# Single swaps in a minibinder against a beta/gamma crystallin

The target was a beta/gamma crystallin from Streptomycetaceae.

Target sequence: MLSRRTPLRVAVAALGAAAALALTTSAPAFAANEGDHWLSTPNCTADQKIELHLYTDGLYHDFQAINPTRTDGHCEFALLDGRFGWDSYSGAESPWYYDGPGHSYQAYVVDHTAGQVVYGIRN

Starting binder: RSPSLIRALFRARPLAERIEEFAEYARSMLNDDFVQPQMRRIIAQFFDEDERREVEAAYEEVIAEKARR

Folding the sequences together gives this model.
């Protein structure tokens, strides 16, 4: 067990790349999905936001929100953990949804004018 | 305005199946002051007004099941 290894080399930097990284530590490094994940279509733009918030169990967990920033009025913005979550045309930012253990939210933008769907990372 | 793709796909299925999926989803959540508004919002968005009594009863049963454990 000589090289204790800093599992921290760059493992923390890249949960956005976690799907690609076999070099992460044996424990999931705190894969850094926290941040802004932008989704765009010809007529729709939204930010999939992931942040650590203090939860009622006294621990910090990820929470997600979707924040539309551009819509032509025909953009459907969703943030779903499987089948349930937020689904809105209003362009309003969603509430923050608990995305801790047992949950895996993913953002969706449906551009009904262009006939396109894009989706964000699944956290 | 175009109909919601996500809600249309969900609502095309039998109510009993949709309620059971919701109940299972609710079982996976802590039931505290932070989560309850989230669950109530989901009920309001994914179930019609005439369905809400039944889905709310299912949610209350989930809460009661957790209290009995």
């Amino acid at each position: 067990m000589l090289s204790r290894r800093t599992p921290l080399r760059v493992a923390v930097a890249a949960l956005g790349a976690a799907a690609a990284l076999a070099l992460t530590t044996s424990a999931p490094a705190f894969a850094a999905n926290e941040g802004d994940h932008w989704l765009s279509t010809p007529n729709c733009t939204a930010d999939q936001k992931i942040e650590l918030h203090l939860y009622t169990d006294g621990l910090y967990h990820d929470f997600q929100a979707i924040n539309p920033t551009r819509t032509d009025g025909h953009c459907e913005f969703a943030l779903l953990d499987g089948r349930f979550g937020w689904d809105s045309y209003s362009g309003a930012e969603s509430p923050w949804y608990y995305d801790g253990p047992g949950h895996s939210y993913q953002a969706y933008v449906v551009d009904h004018t262009a006939g396109q769907v894009v989706y964000g990372i699944r956290n | 305005r175009s109909p919601s793709l996500i809600r249309a796909l969900f609502r095309a299925r039998p109510l009993a199946e949709r309620i059971e999926e919701f109940a299972e989803y609710a079982r996976s959540m802590l039931n505290d002051d932070f989560v309850q508004p989230q669950m109530r919002r989901i009920i309001a968005q994914f179930f019609d007004e005439d369905e809400r009594r039944e889905v709310e009863a299912a949610y209350e049963e989930v809460i009661a099941e957790k209290a009995r454990r």

All structures, and all gains, losses and ties in binding, were computational estimates rather than measurements.

## 1. P3→R

Applied to the starting binder, P3→R was predicted to be neutral for binding. In helix 1, proline and arginine both made a backbone hydrogen bond to target Y89, a contact that may depend little on the side chain. The starting binder remained the current lead.

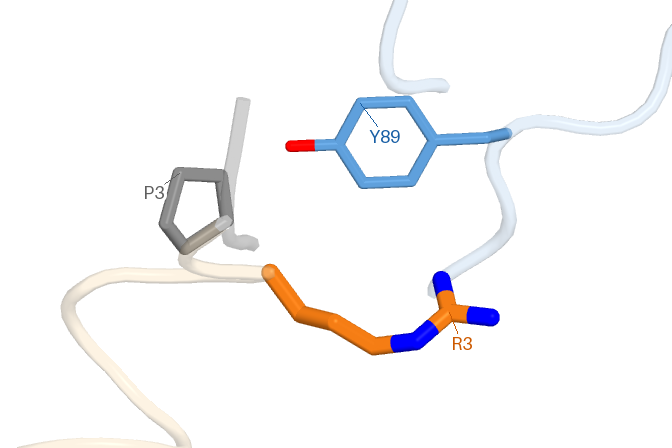
P3→R beside target Y89, with the old side chain gray, the new one orange and the target's residues blue. These views use one predicted model apiece and draw its polar contacts as dashes; the discussion ignores those that don't recur across predictions.

## 2. R7→Y

For R7→Y, predicted binding went down. R7, in helix 1, had rested against target D87 and formed a salt bridge with it. The mutant could not be placed reliably on the target, but loss of that charge pair was a plausible cause.

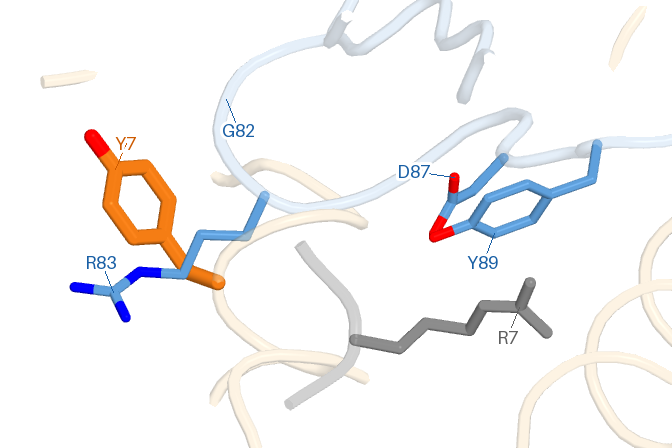
R7→Y overlaid on the earlier pose, with target G82, R83, D87 and Y89.

## 3. R7→H

Modelled binding after R7→H was weaker. No dependable binding geometry emerged. Histidine is shorter than arginine and mostly uncharged at neutral pH, so it probably could not replace the salt bridge to target D87 either.

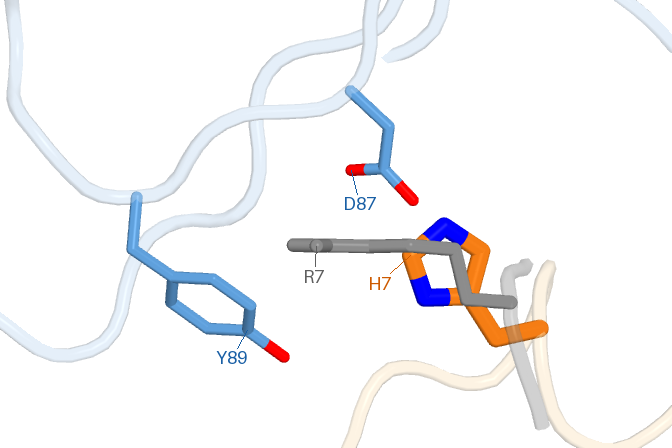
R7→H near target D87 and Y89.

## 4. E21→K

E21→K was predicted to be detrimental to binding. E21, in helix 2, had lain against target R83 and F84, forming a salt bridge with the arginine. The mutant's placement was uncertain, but lysine would presumably turn that attraction into repulsion.

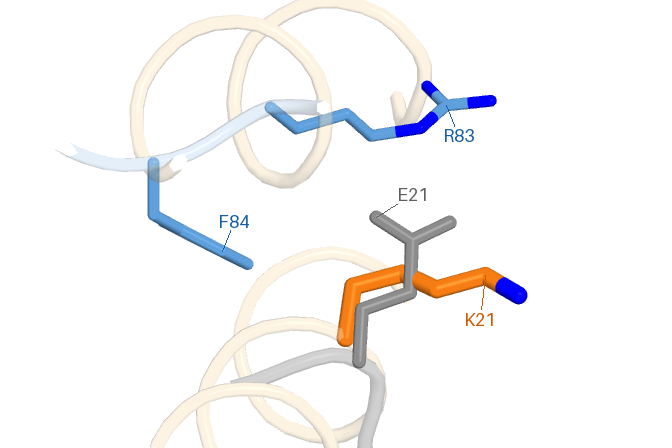
E21→K overlaid on the earlier pose, with target R83 and F84.

## 5. Q38→F

With Q38→F, computed binding fell. Q38, in helix 3, had contacted target Y97. Although phenylalanine can stack with tyrosine, the mutant gave no reliable complex, and the rigid, nonpolar ring may have fitted poorly in place of a flexible amide.

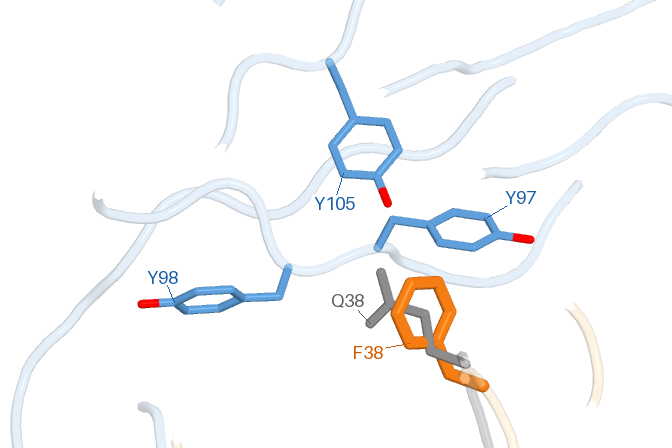
Q38→F among target Y97, Y98 and Y105.

## 6. R7→V

Binding after R7→V was expected to be weaker, and the binder's position was unresolved. Valine, like tyrosine and histidine, lacks arginine's long, positively charged side chain. Together, these mutants suggested that pairing with target D87 mattered.

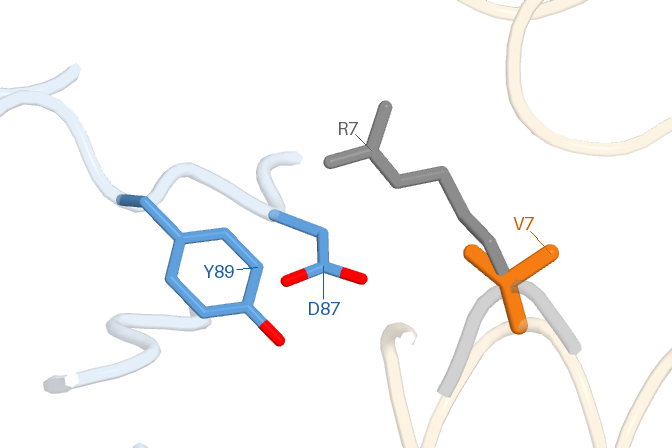
R7→V near target D87 and Y89.

## 7. S2→P

The S2→P swap was predicted to impair binding. S2, in the N-terminal loop, had touched target H112 and made a backbone hydrogen bond to target Y89. Proline restricts the backbone and may have disturbed this arrangement, though the modelled complex was too uncertain to tell.

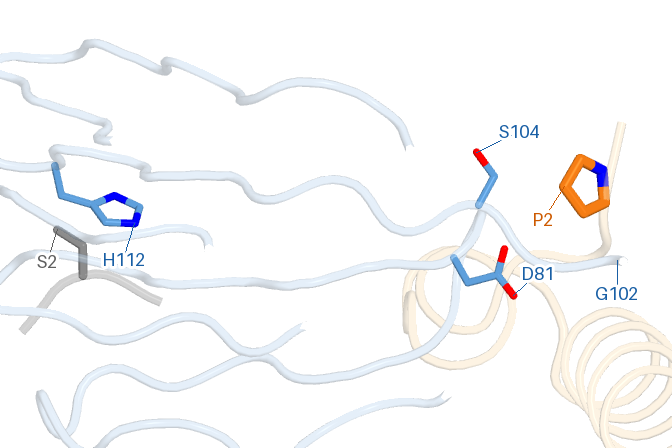
S2→P overlaid on the earlier pose, with target D81, G102, S104 and H112.

## 8. I6→M

For I6→M, predicted binding was flat. I6, in helix 1, had contacted target E76, L80 and D87, with a backbone hydrogen bond to E76, whereas methionine lay against target Y108. Binder P3 gained packing with target A78, L80 and Y108, perhaps offsetting contacts lost by binder R1 and S2. The starting binder was still the current lead.

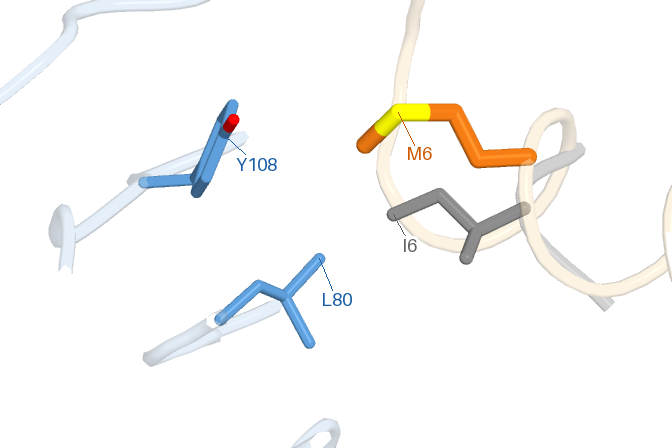
I6→M near target L80 and Y108, with the old binder overlaid on the new pose.

## 9. M29→Y

Modelled binding after M29→Y was much stronger. In the loop after helix 2, methionine had simply rested against target H103. Tyrosine kept that contact and added hydrogen bonds to target D81, H103 and Y105, suggesting that a hydroxyl-bearing ring suited this partly polar, partly aromatic patch. Binder D32 also gained a hydrogen bond to target Y55, and binder F34 moved from target F63 to P95 and W96. This mutant became the current lead.

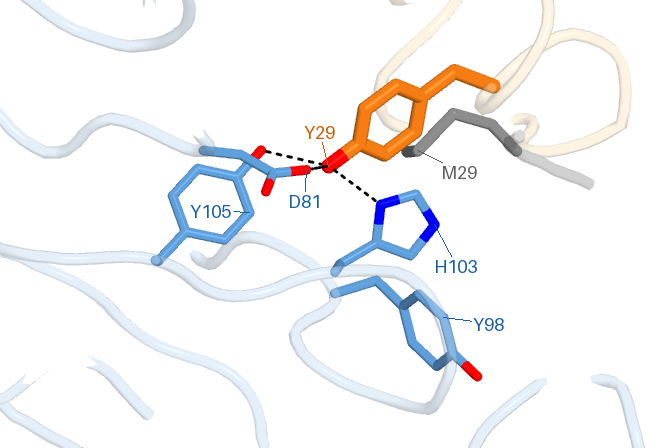
M29→Y among target D81, Y98, H103 and Y105.

## 10. F46→Y

Applied to the current lead, F46→Y was predicted to be detrimental to binding. Either ring, in helix 3, lay against target F84, while the mutant lost packing between binder E21 and target R83. The added hydroxyl found no hydrogen-bond partner on the target in this pose, which may have made it costly to accommodate.

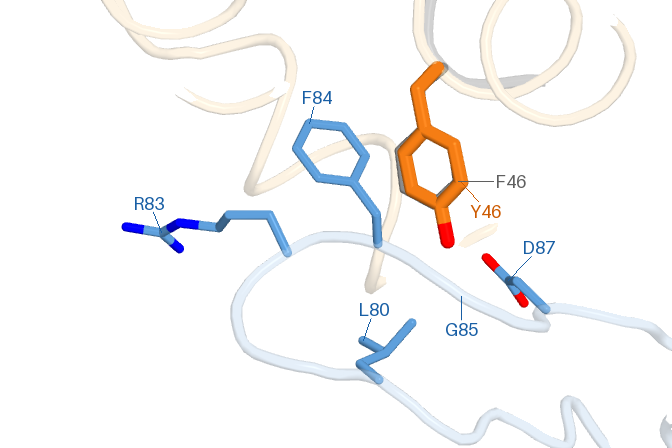
F46→Y near target L80, R83, F84, G85 and D87.

## 11. R1→Y

With R1→Y, computed binding dropped sharply. The binder's N-terminal arginine had leaned on target Y89. The mutant had no trustworthy placement, and that contact alone did not explain so large a decline.

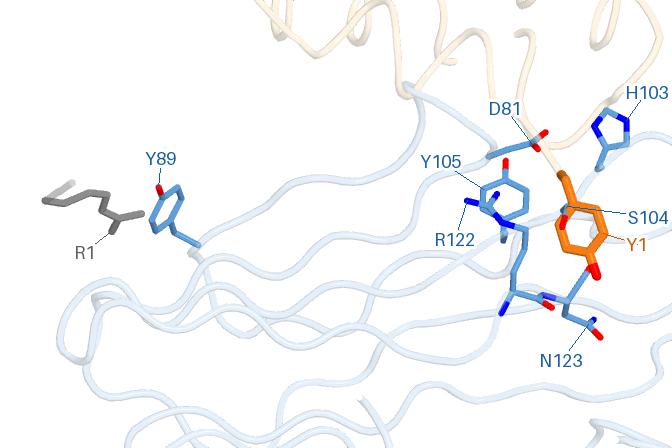
R1→Y overlaid on the earlier pose, with target residues including D81, Y89, H103 and Y105.

## 12. S2→T

Predicted binding after S2→T was much weaker, with no reliable geometry for the complex. Threonine retains serine's hydroxyl but branches close to the backbone. As with proline, reduced backbone freedom might have upset the contacts with target Y89 and H112, although the size of the loss remained unexplained.

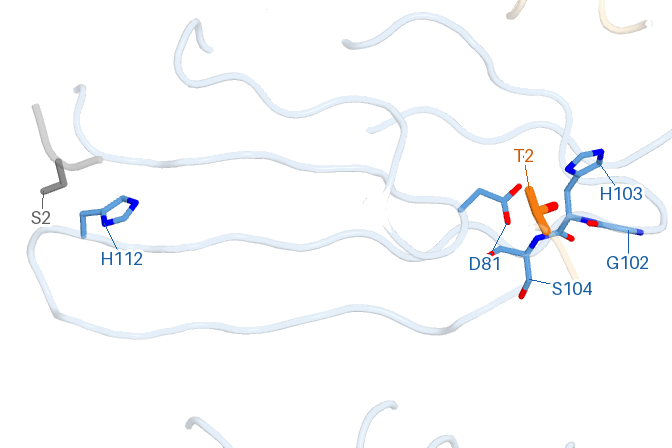
S2→T overlaid on the earlier pose, with target residues including D81, H103 and H112.

## 13. R41→L

R41→L was predicted to harm binding. From helix 3, R41 had hydrogen-bonded to target Y97 and the backbone of target G85. Leucine, whose side chain cannot form such bonds, touched target P95 instead, and binder L5 and I6 lost contacts with target E76. The new packing apparently did not compensate.

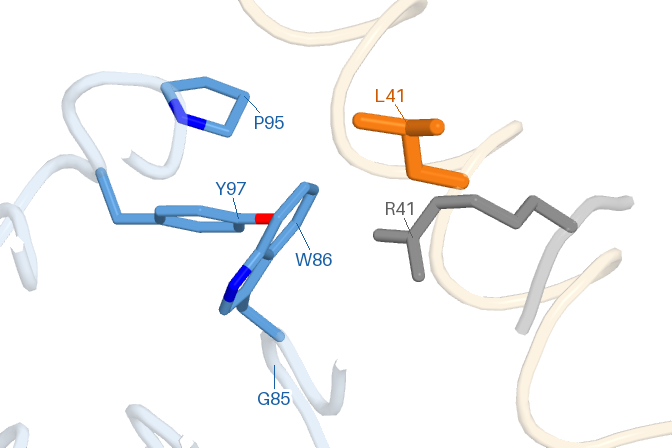
R41→L among target G85, W86, P95 and Y97.

## 14. L30→P

For L30→P, computed binding went up. Leucine, in the loop between helices 2 and 3, had made no consistent contact with the target, whereas proline sat against target Y55 and Y98. Binder Y29 gained packing with target Y98 but lost its hydrogen bond to target H103, and binder F34 reached target Y55 and F63. Proline often fits well against aromatic rings and may also have stiffened the loop. This mutant, carrying Y29 and P30, became the current lead.

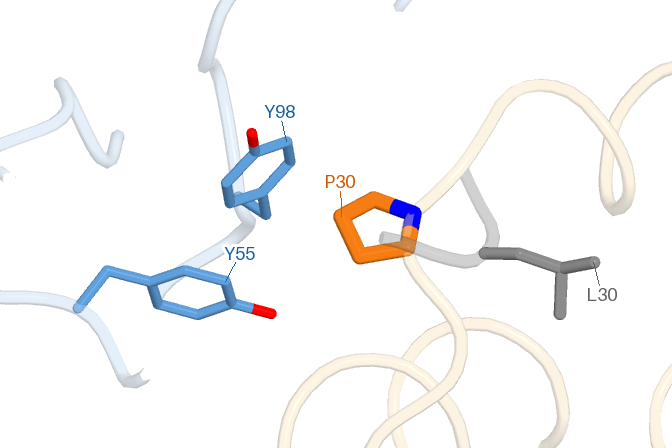
L30→P near target Y55 and Y98, with the old binder overlaid on the new pose.

## 15. F22→T

Binding after F22→T was expected to be much weaker. F22, in helix 2, had pressed against target F84. The mutant could not be positioned with confidence, but a small, polar threonine probably left a gap in the hydrophobic cluster around that ring.

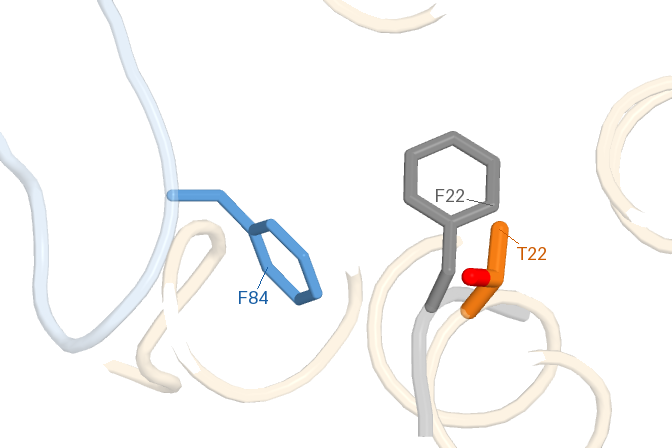
F22→T overlaid on the earlier pose, with target F84.

## 16. I42→Q

I42→Q was predicted to be highly detrimental to binding. In helix 3, glutamine kept isoleucine's contacts with target F84 and G85 and added a hydrogen bond to the G85 backbone. However, binder F34 lost contact with target W96 and Y98, and binder R41 lost its bond to target Y97. These losses, with the cost of placing an amide in hydrophobic surroundings, likely outweighed the new bond.

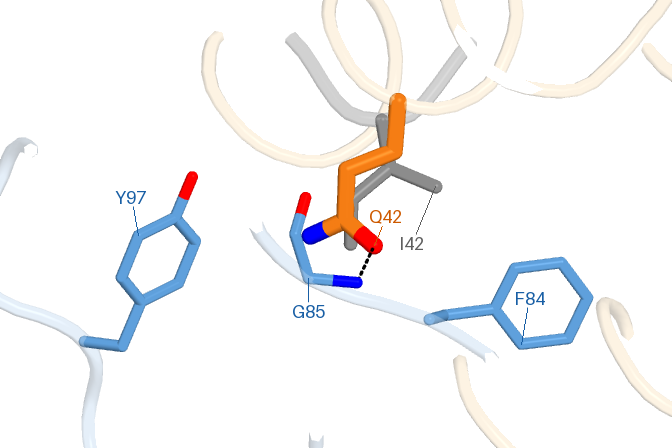
I42→Q near target F84, G85 and Y97.

## 17. F10→M

With F10→M, predicted binding fell steeply. F10, in helix 1, had been another partner of target F84. The mutant's contacts were uncertain, but flexible methionine, though hydrophobic, may have been a poor substitute for ring-to-ring packing.

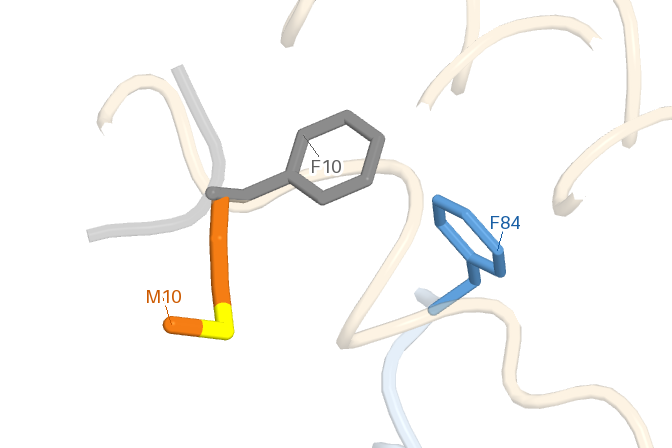
F10→M overlaid on the earlier pose, with target F84.

## 18. F46→Y

Modelled binding after F46→Y, now made alongside P30, was stronger. Phenylalanine had touched only target F84, whereas tyrosine lay along target R83, F84 and G85 and hydrogen-bonded to the backbones of R83 and G85. Binder P3 gained packing with target A78, L80 and Y108, while binder S2 lost its bond to target Y89.

Mutant 10 differed from this one only at position 30, so the proline may have shifted the pose enough to give the hydroxyl partners. This mutant became the current lead.

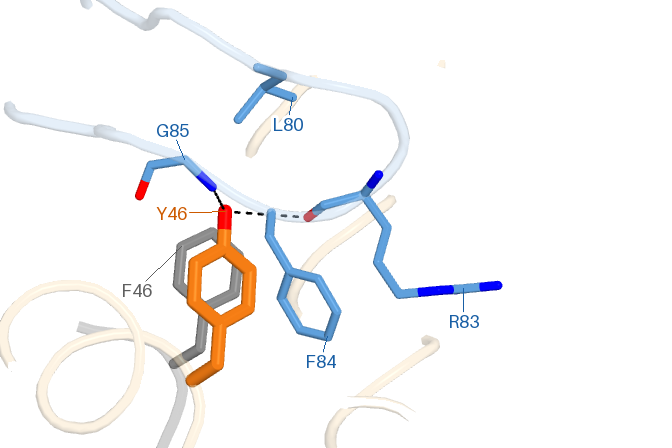
F46→Y near target L80, R83, F84 and G85.

## Final design and interface preferences

The best design combined M29→Y, L30→P and F46→Y. It had a confidently modelled interface and was predicted to bind far better than the starting binder.

Final sequence: RSPSLIRALFRARPLAERIEEFAEYARSYPNDDFVQPQMRRIIAQYFDEDERREVEAAYEEVIAEKARR

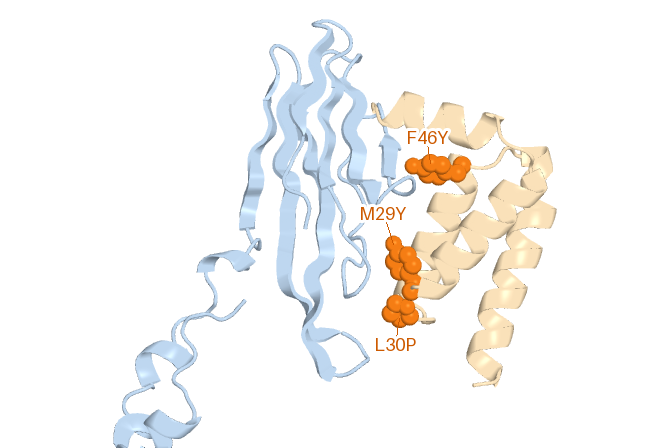
The final complex, with the target pale blue, the binder pale orange and the swapped side chains Y29, P30 and Y46 as orange spheres.

The predictions favored a hydrophobic enclosure for target F84, with aromatic rings at binder positions 10 and 22 and a nonpolar isoleucine at 42. They also favored complementary charges, with binder R7 facing target D87 and binder E21 facing target R83. Against the target's aromatic surface of Y55, Y97, Y98, H103 and Y105, the preferred binder residues were tyrosine at 29, proline at 30 and the hydrogen-bonding Q38 and R41. Tyrosine at 46 was favored only alongside P30, when it bonded to the target backbone.

The predictions argued against breaking either salt bridge, placing smaller or polar side chains at binder positions 10, 22 or 42, and making positions 38 or 41 nonpolar. They also favored leaving binder R1 and S2 alone, for less clear reasons, while arginine at 3 and methionine at 6 brought no advantage in the starting binder.